# Side-chain changes in a minibinder against very short patch repair endonuclease

A tryptophan, set beside a phenylalanine on a helix, marks the site considered here on the bacterial very short patch repair endonuclease. Around it lie further aromatic side chains, several basic residues and a loop carrying proline, serine and threonine.

Target sequence: MDSLSPEHRSWNMSRIRGGDTKPELRLRSLLHRAGYRFRLHAKDLPGKPDIVLPRFRTAIFVNGCFWHRHPGCRFATTPSTRPEFWQTKFNGNVERDARNQATLEAAGWQVMVVWECELKSGPEAVLERVRSALREVA

Starting minibinder, 67 residues: SLEAELNRIADTIMGLDSKQMLAYLKREKARVLAMPESKDTKKMLLFINDLMRIAKQRIQNEKEDNQ

A model of the two together, with the target as the first chain:
Amino acid sequence: MDSLSPEHRSWNMSRIRGGDTKPELRLRSLLHRAGYRFRLHAKDLPGKPDIVLPRFRTAIFVNGCFWHRHPGCRFATTPSTRPEFWQTKFNGNVERDARNQATLEAAGWQVMVVWECELKSGPEAVLERVRSALREVA
Amino acid sequence: SLEAELNRIADTIMGLDSKQMLAYLKREKARVLAMPESKDTKKMLLFINDLMRIAKQRIQNEKEDNQ
């Protein structure tokens, strides 16, 4: 076993993954070019939203389709081995996502979920959806 | 302990892109193959191989979406 605990190693890899993925960077770039000010990786908020726009009290999660179980998405496949393990893991992710969203909404935040596949296939449509939602709360 | 190993692997790959996921799984497969064979290592290899299949399919799908 190396010098890092299993939890520490997982946190380090997750931080690398969650910090600056290509889909998240694309949305960040679109928002920046559209003139929005935002915070990244707000660790003080439930679920540590990837992008926070405080002026609009809006939190955005950029979700990987496989791990967060994007309904109907071809990337939300299920491994064939250990079905009980995966069902527990995926249910836990979905339940945690729902709990974080509910907590944020109870605290007065607008919560948006953007799927990584949506950013790959139609980034401008995603931007327009975000802008529309921001106008509704402004 | 098996459950802990499976959780560690799943947690590690959760934030990796498809190519990083495949590379990590290849390293994990090599590590497990170097261990004494047991019921647990066989289960770990099945788990890893299934995830490698998924990672390869994701890489292929990503290529097709970009065309």

Every structure and every statement about binding here comes from computation, not from experiment.

The binder initially meets the target with helices 1 and 3. Helix 1 lies along target Trp67, Arg82, Phe85, Trp86 and Lys89, while helix 3 runs from the same aromatic patch past target Pro79, Ser80 and Thr81 to Arg74, Phe75 and Lys120. All changes are in the binder. Each mutant is made from, and compared with, the current lead, which at first is the starting design.

## 1. Asn7Glu

Asn7Glu leaves predicted affinity about the same. In helix 1, Asn7 rests against target Phe85 and hydrogen-bonds to target Lys89. Glutamate forms a salt bridge with that lysine but gives up the ring contact, so gain and loss may cancel. The starting design remains the current lead.

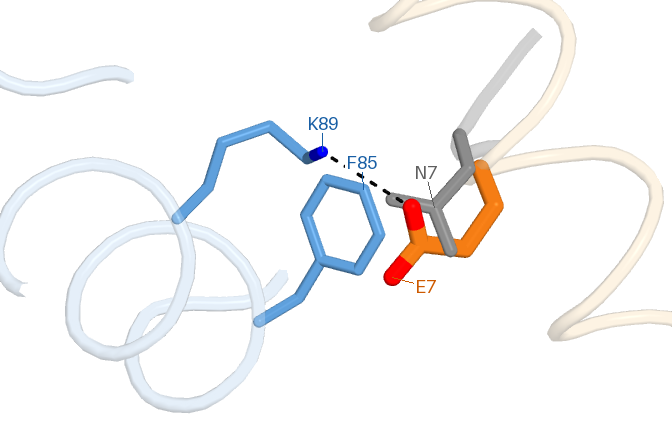
Asn7Glu beside target Phe85 and Lys89, with the old side chain in gray, the new one in orange and target residues in blue. Here and below, any dashes link polar atoms that lie close in one sampled model; only those that persist from model to model count as bonds in the text.

## 2. Asp50Glu

With Asp50Glu, predicted affinity is essentially unchanged, and the change is not kept. Asp50, in helix 3, sits against target Pro79 and hydrogen-bonds to the backbone and side chains of target Ser80 and Thr81. Glutamate preserves these bonds, although binder Ala10 loses contact with target Trp86. The loop apparently accepts a carboxylate at either length.

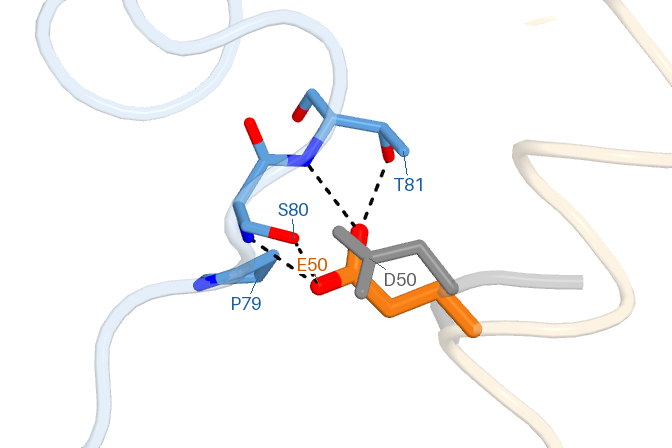
Asp50Glu with target Pro79, Ser80 and Thr81.

## 3. Asp11Ala/Leu51Glu

The Asp11Ala/Leu51Glu mutant is expected to be a much weaker binder and is set aside. It removes both the salt bridge from Asp11 to target Lys89 and the nonpolar contact of Leu51 with target Trp86. The binder adopts a different pose, with Ala11 against target Leu4 and Glu51 engaging target Arg15 and His32. A charge beside the tryptophan is plausibly costly, but the two changes cannot be separated.

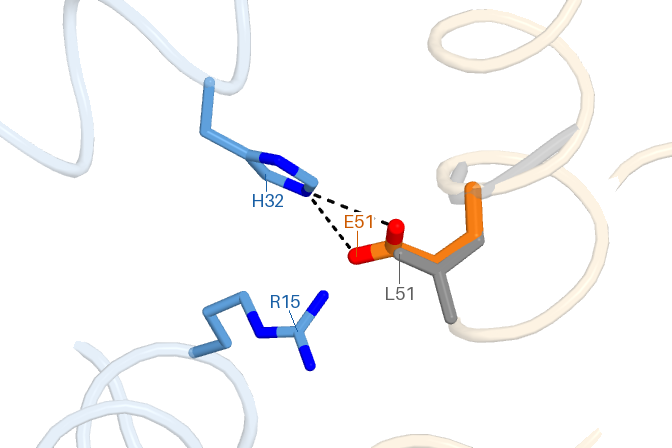
Leu51Glu with target Arg15 and His32, the old binder overlaid on the new pose.

## 4. Leu6Trp

Leu6Trp makes no appreciable difference to predicted affinity. Tryptophan lies against target Arg82 and Phe85, just as leucine does. The larger side chain finds no new partner from this helix 1 position, and leucine stays.

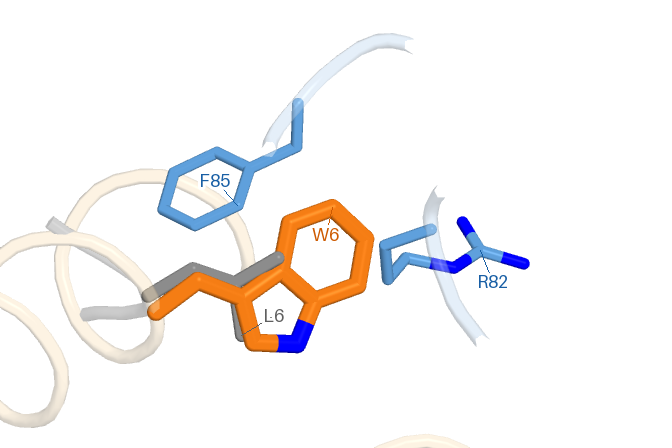
Leu6Trp next to target Arg82 and Phe85.

## 5. Asp65Glu

Predicted affinity holds steady with Asp65Glu. Near the end of helix 3, either acid forms a salt bridge with target Arg74. Glutamate also reaches target Phe75 and Lys120, but binder Asp50 loses a hydrogen bond to target Thr81, perhaps offsetting the gain. Aspartate is retained.

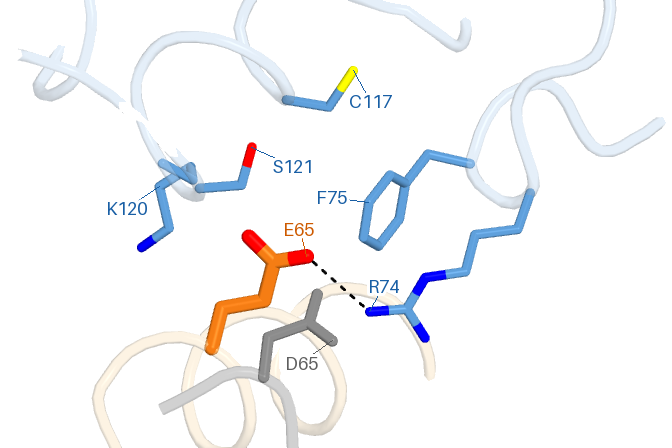
Asp65Glu among target Arg74, Phe75, Cys117, Lys120 and Ser121.

## 6. Gly15Gln

The Gly15Gln mutant is expected to bind about as well as the current lead, which it does not replace. Neither residue makes lasting contact with the target. Glutamine generally suits a helix better than glycine, but no benefit appears here.

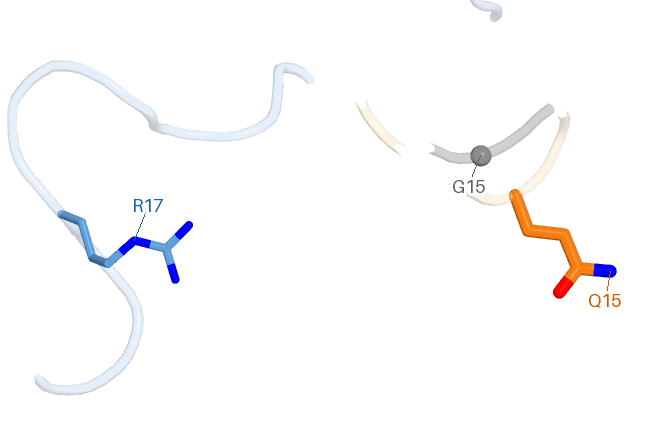
Gly15Gln shown with target Arg17.

## 7. Leu46Lys/Asp65Arg

With Leu46Lys/Asp65Arg, predicted affinity decreases, and the pair is dropped. Position 46 only grazes target Thr81, before and after. Arg65 loses the salt bridge to target Arg74 and settles against target Phe75, Cys117 and Lys120, close to the lysine's positive charge. Repulsion is a likely contributor, though neither change is tested alone.

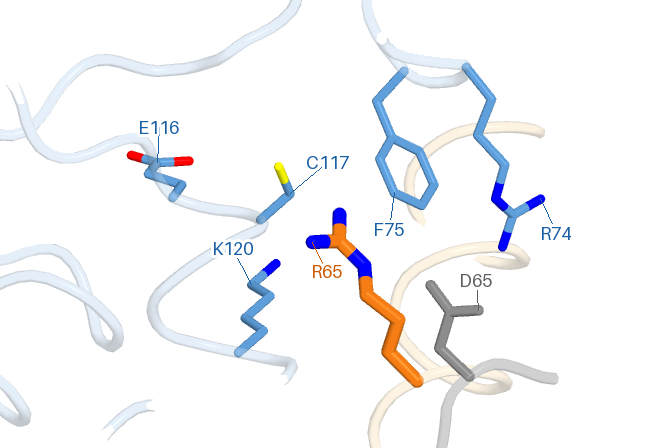
Asp65Arg amid target Arg74, Phe75, Glu116, Cys117 and Lys120.

## 8. Asp50Thr/Asp65Ala

Asp50Thr/Asp65Ala makes predicted affinity fall sharply, so the current lead stands. The binder cannot be placed reliably on the target, leaving no new contacts to interpret. The changes remove the carboxylate that holds target Ser80 and Thr81 and the one paired with target Arg74. Threonine, neutral and branched, is probably a poor substitute at the loop.

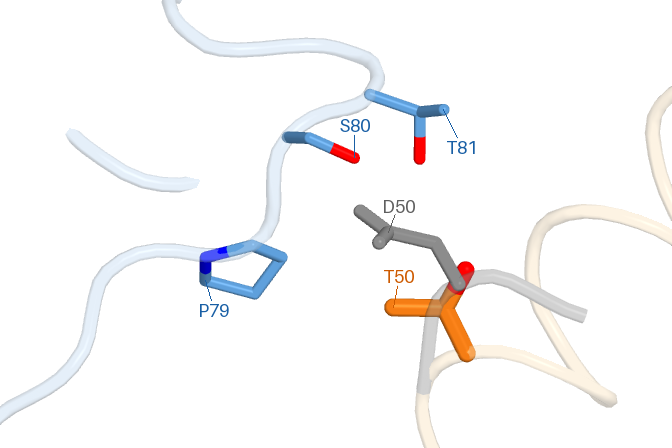
Asp50Thr with target Pro79, Ser80 and Thr81.

## 9. Leu46Ile

Leu46Ile has little effect on predicted affinity and is not adopted. Isoleucine sits against target Thr81, which leucine merely brushes. The closer fit to this small polar residue seems to be worth little.

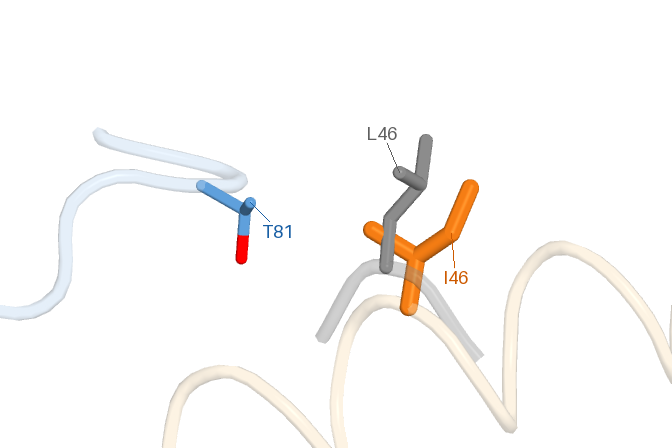
Leu46Ile beside target Thr81.

## 10. Glu3Asp/Asp65Ala

For Glu3Asp/Asp65Ala, predicted affinity stays level, and the current lead is unchanged. Asp3 keeps the salt bridge to target Arg82 but no longer reaches target Phe85. Ala65 has only glancing contact with target Arg74. The salt bridge from position 65 thus appears dispensable, which points to Asp50Thr as the main liability in mutant 8.

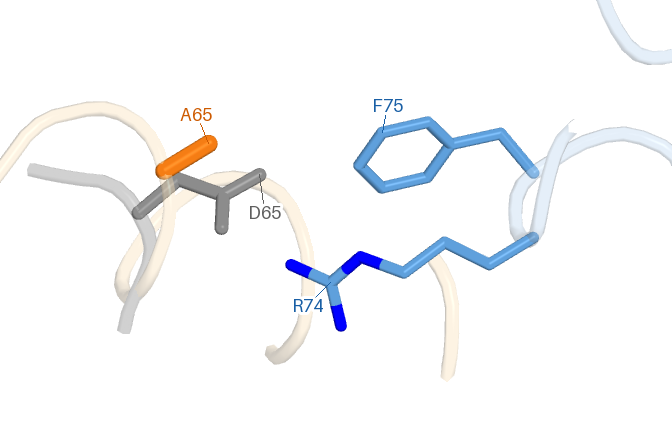
Asp65Ala with target Arg74 and Phe75.

## 11. Asn7Tyr

The Asn7Tyr mutant is expected to be a weaker binder and is discarded. Tyrosine keeps the contact with target Phe85 but loses the hydrogen bond to target Lys89. Since glutamate is tolerated here while engaging only the lysine, the polar interaction seems to matter more, although tyrosine's bulk may also count against it.

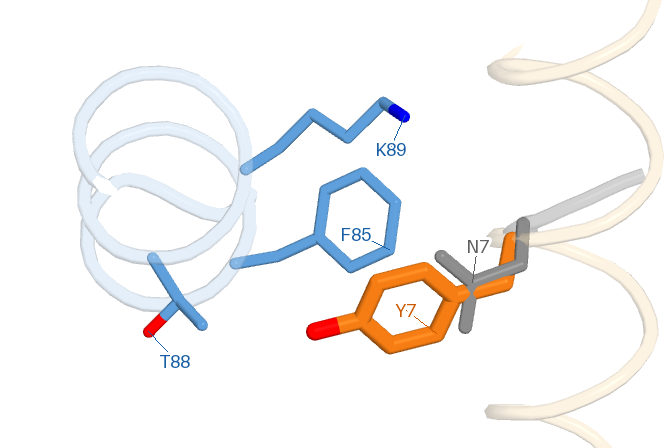
Asn7Tyr near target Phe85, Thr88 and Lys89.

## 12. Met14Glu/Gly15Val

Met14Glu/Gly15Val leaves predicted affinity much as it is, and the pair is not carried forward. Glu14 lies against target Trp67 as methionine does, presumably through its methylene groups. Val15 skims target Lys22, and binder Ala10 gains contact with target Lys89, with no evident net benefit.

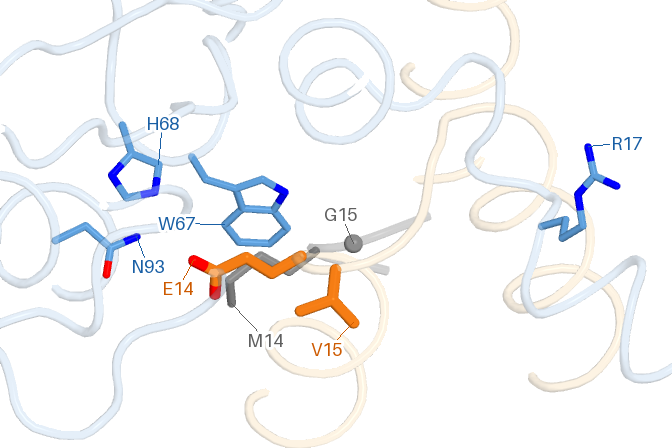
Met14Glu and Gly15Val with target Arg17, Trp67, His68 and Asn93.

## 13. Asp50Phe/Asn61Tyr

With Asp50Phe/Asn61Tyr, predicted affinity decreases greatly, and the mutant is set aside. In the current lead, Asp50 bonds to the target loop and Asn61 touches target Phe75; the mutant has no dependable modelled arrangement. A phenyl ring cannot replace the aspartate's hydrogen bonds, a plausible cause, but this pair alone does not show which change is responsible.

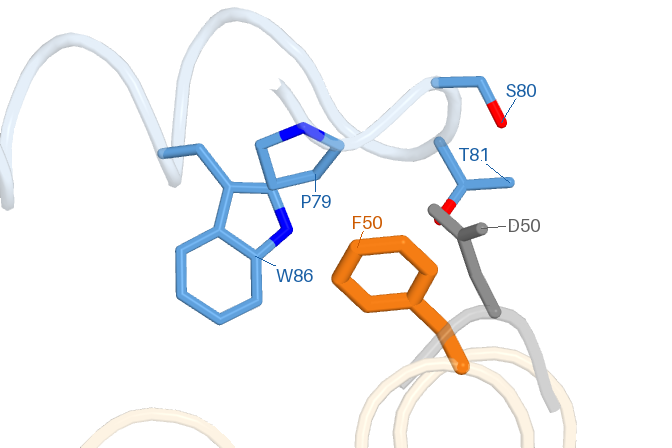
Asp50Phe with target Pro79, Ser80, Thr81 and Trp86.

## 14. Arg8Glu/Leu51Pro

For Arg8Glu/Leu51Pro, predicted affinity falls, and neither change is kept. Position 8 goes from no stable contact to a faint one with target Arg9. Pro51 still meets target Trp86, but the binder shifts. Its Met21, Arg58 and Glu62 gain contacts with target Trp67, Glu116 and Lys22, respectively, while its Asp50 loses part of its hold on target Ser80 and Thr81. Proline may distort helix 3 right beside that aspartate.

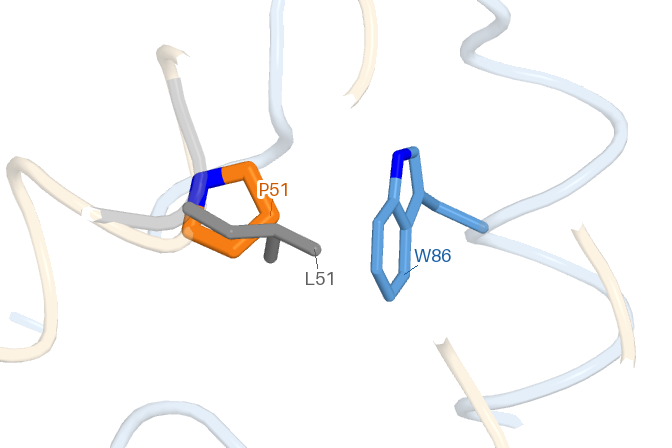
Leu51Pro with target Trp86, the old binder superposed on the new pose.

## 15. Met14Glu/Lys43Glu

With Met14Glu/Lys43Glu, predicted affinity increases, and this mutant becomes the current lead. Glu14 maintains the contact with target Trp67. Lys43 has no steady partner, whereas Glu43 just reaches target Arg82, and binder Asp17 now meets target Lys22. Reversing the charge near the arginine may help, particularly as Met14Glu brings no gain in mutant 12. The new contact is marginal, however, and neither change is isolated.

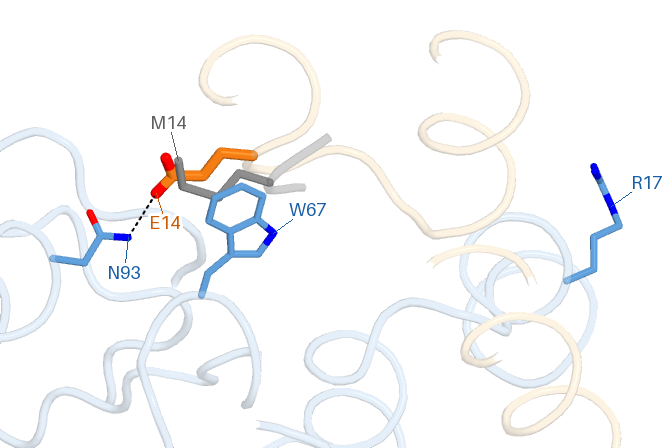
Met14Glu with target Arg17, Trp67 and Asn93.

## 16. Asp17Gln/Glu62Ser

Asp17Gln/Glu62Ser is expected to bind comparably to the current lead and is not retained. In a binder loop, Gln17 touches target Lys22 as aspartate does. Glu62, paired with target Lys120 in the starting design, has no persistent contact in the current lead, and serine makes none either.

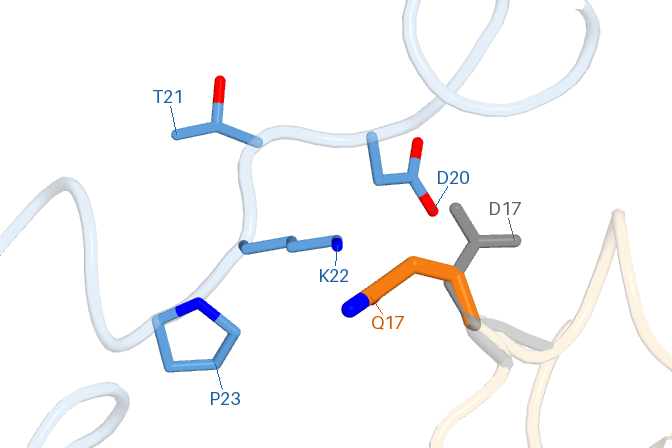
Asp17Gln with target Asp20, Thr21, Lys22 and Pro23, the old binder overlaid on the new pose.

## 17. Asn61Tyr

The Asn61Tyr mutant is expected to be a stronger binder and takes over as the current lead. Asparagine contacts only target Phe75, while tyrosine lies against both Arg74 and Phe75 and adds a backbone hydrogen bond with that arginine. Binder Arg58 and Glu62 also close on target Phe75, although binder Asp17 leaves target Lys22. A broad ring plausibly suits these flat side chains, and the result implicates Asp50Phe in mutant 13, albeit in a different background.

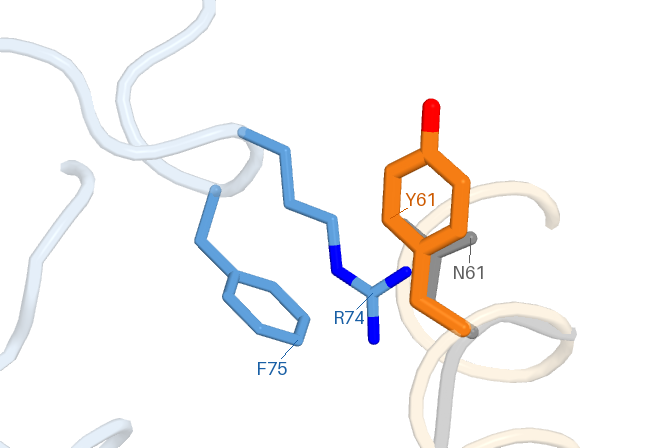
Asn61Tyr with target Arg74 and Phe75, the old binder superposed on the new pose.

## 18. Arg58Phe

With Arg58Phe, predicted affinity rises, and the change is kept. Arginine touches target Phe75 alone, whereas phenylalanine contacts both Phe66 and Phe75. Burying a nonpolar ring among these aromatics, and removing a positive charge from a basic region, probably outweighs the loss of a hydrogen bond between binder Asp50 and target Thr81.

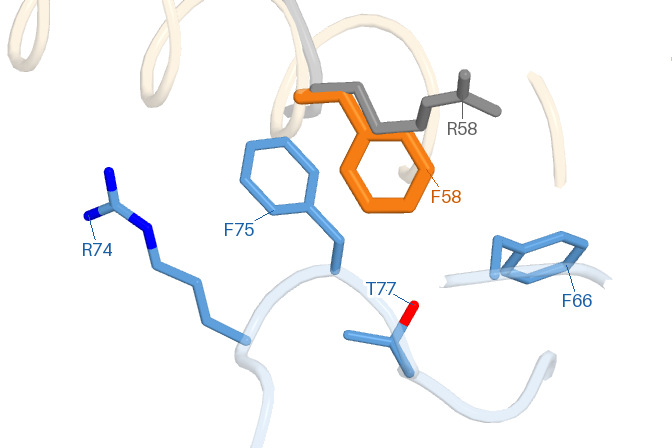
Arg58Phe among target Phe66, Arg74, Phe75 and Thr77.

## Final design

The best design overall is mutant 18, which carries Met14Glu/Lys43Glu/Arg58Phe/Asn61Tyr. It is expected to be a much stronger binder than the starting design, and its interface is predicted with confidence. In this complex, binder Glu43 forms a salt bridge with target Arg82, binder Glu62 with target Lys120, and binder Glu64 and Asp65 with target Arg74.

Final sequence: SLEAELNRIADTIEGLDSKQMLAYLKREKARVLAMPESKDTKEMLLFINDLMRIAKQFIQYEKEDNQ

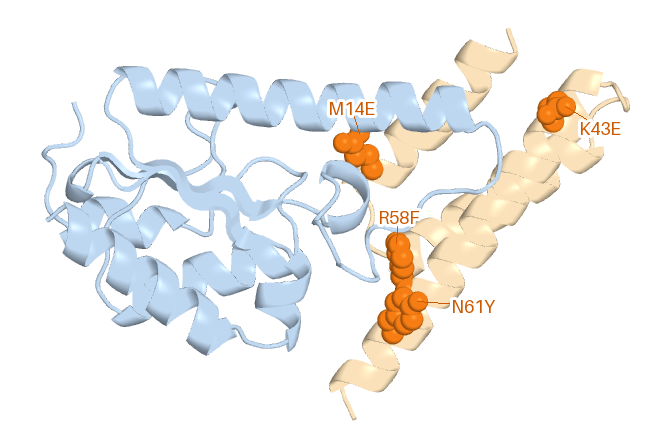
The whole final complex, with the target in pale blue, the binder in pale orange and side chains that differ from the start as orange spheres.

## What this target wants from a binder

The predictions favor a carboxylate at binder position 50, either aspartate or glutamate, to hydrogen-bond with target Ser80 and Thr81. Around it, nonpolar binder residues Phe47, Leu51 and Ile54 cover target Phe85, Trp86 and Pro79. The clearest gains come from aromatic rings at binder positions 58 and 61, facing target Phe66, Phe75 and Arg74.

On helix 1, the favored designs offer target Lys89 a polar partner at position 7 and an acid at 11, while positions 6 and 14 tolerate other side chains that preserve their contacts. Acids at binder positions 43, 62, 64 and 65 complement the basic rim of the site, though those at 62 and 65 appear replaceable.

The predictions argue against tyrosine at binder position 7 and, on the evidence of paired changes, against losing the carboxylate at 50, placing glutamate or proline at 51, or bringing a positive charge at 65 close to target Lys120.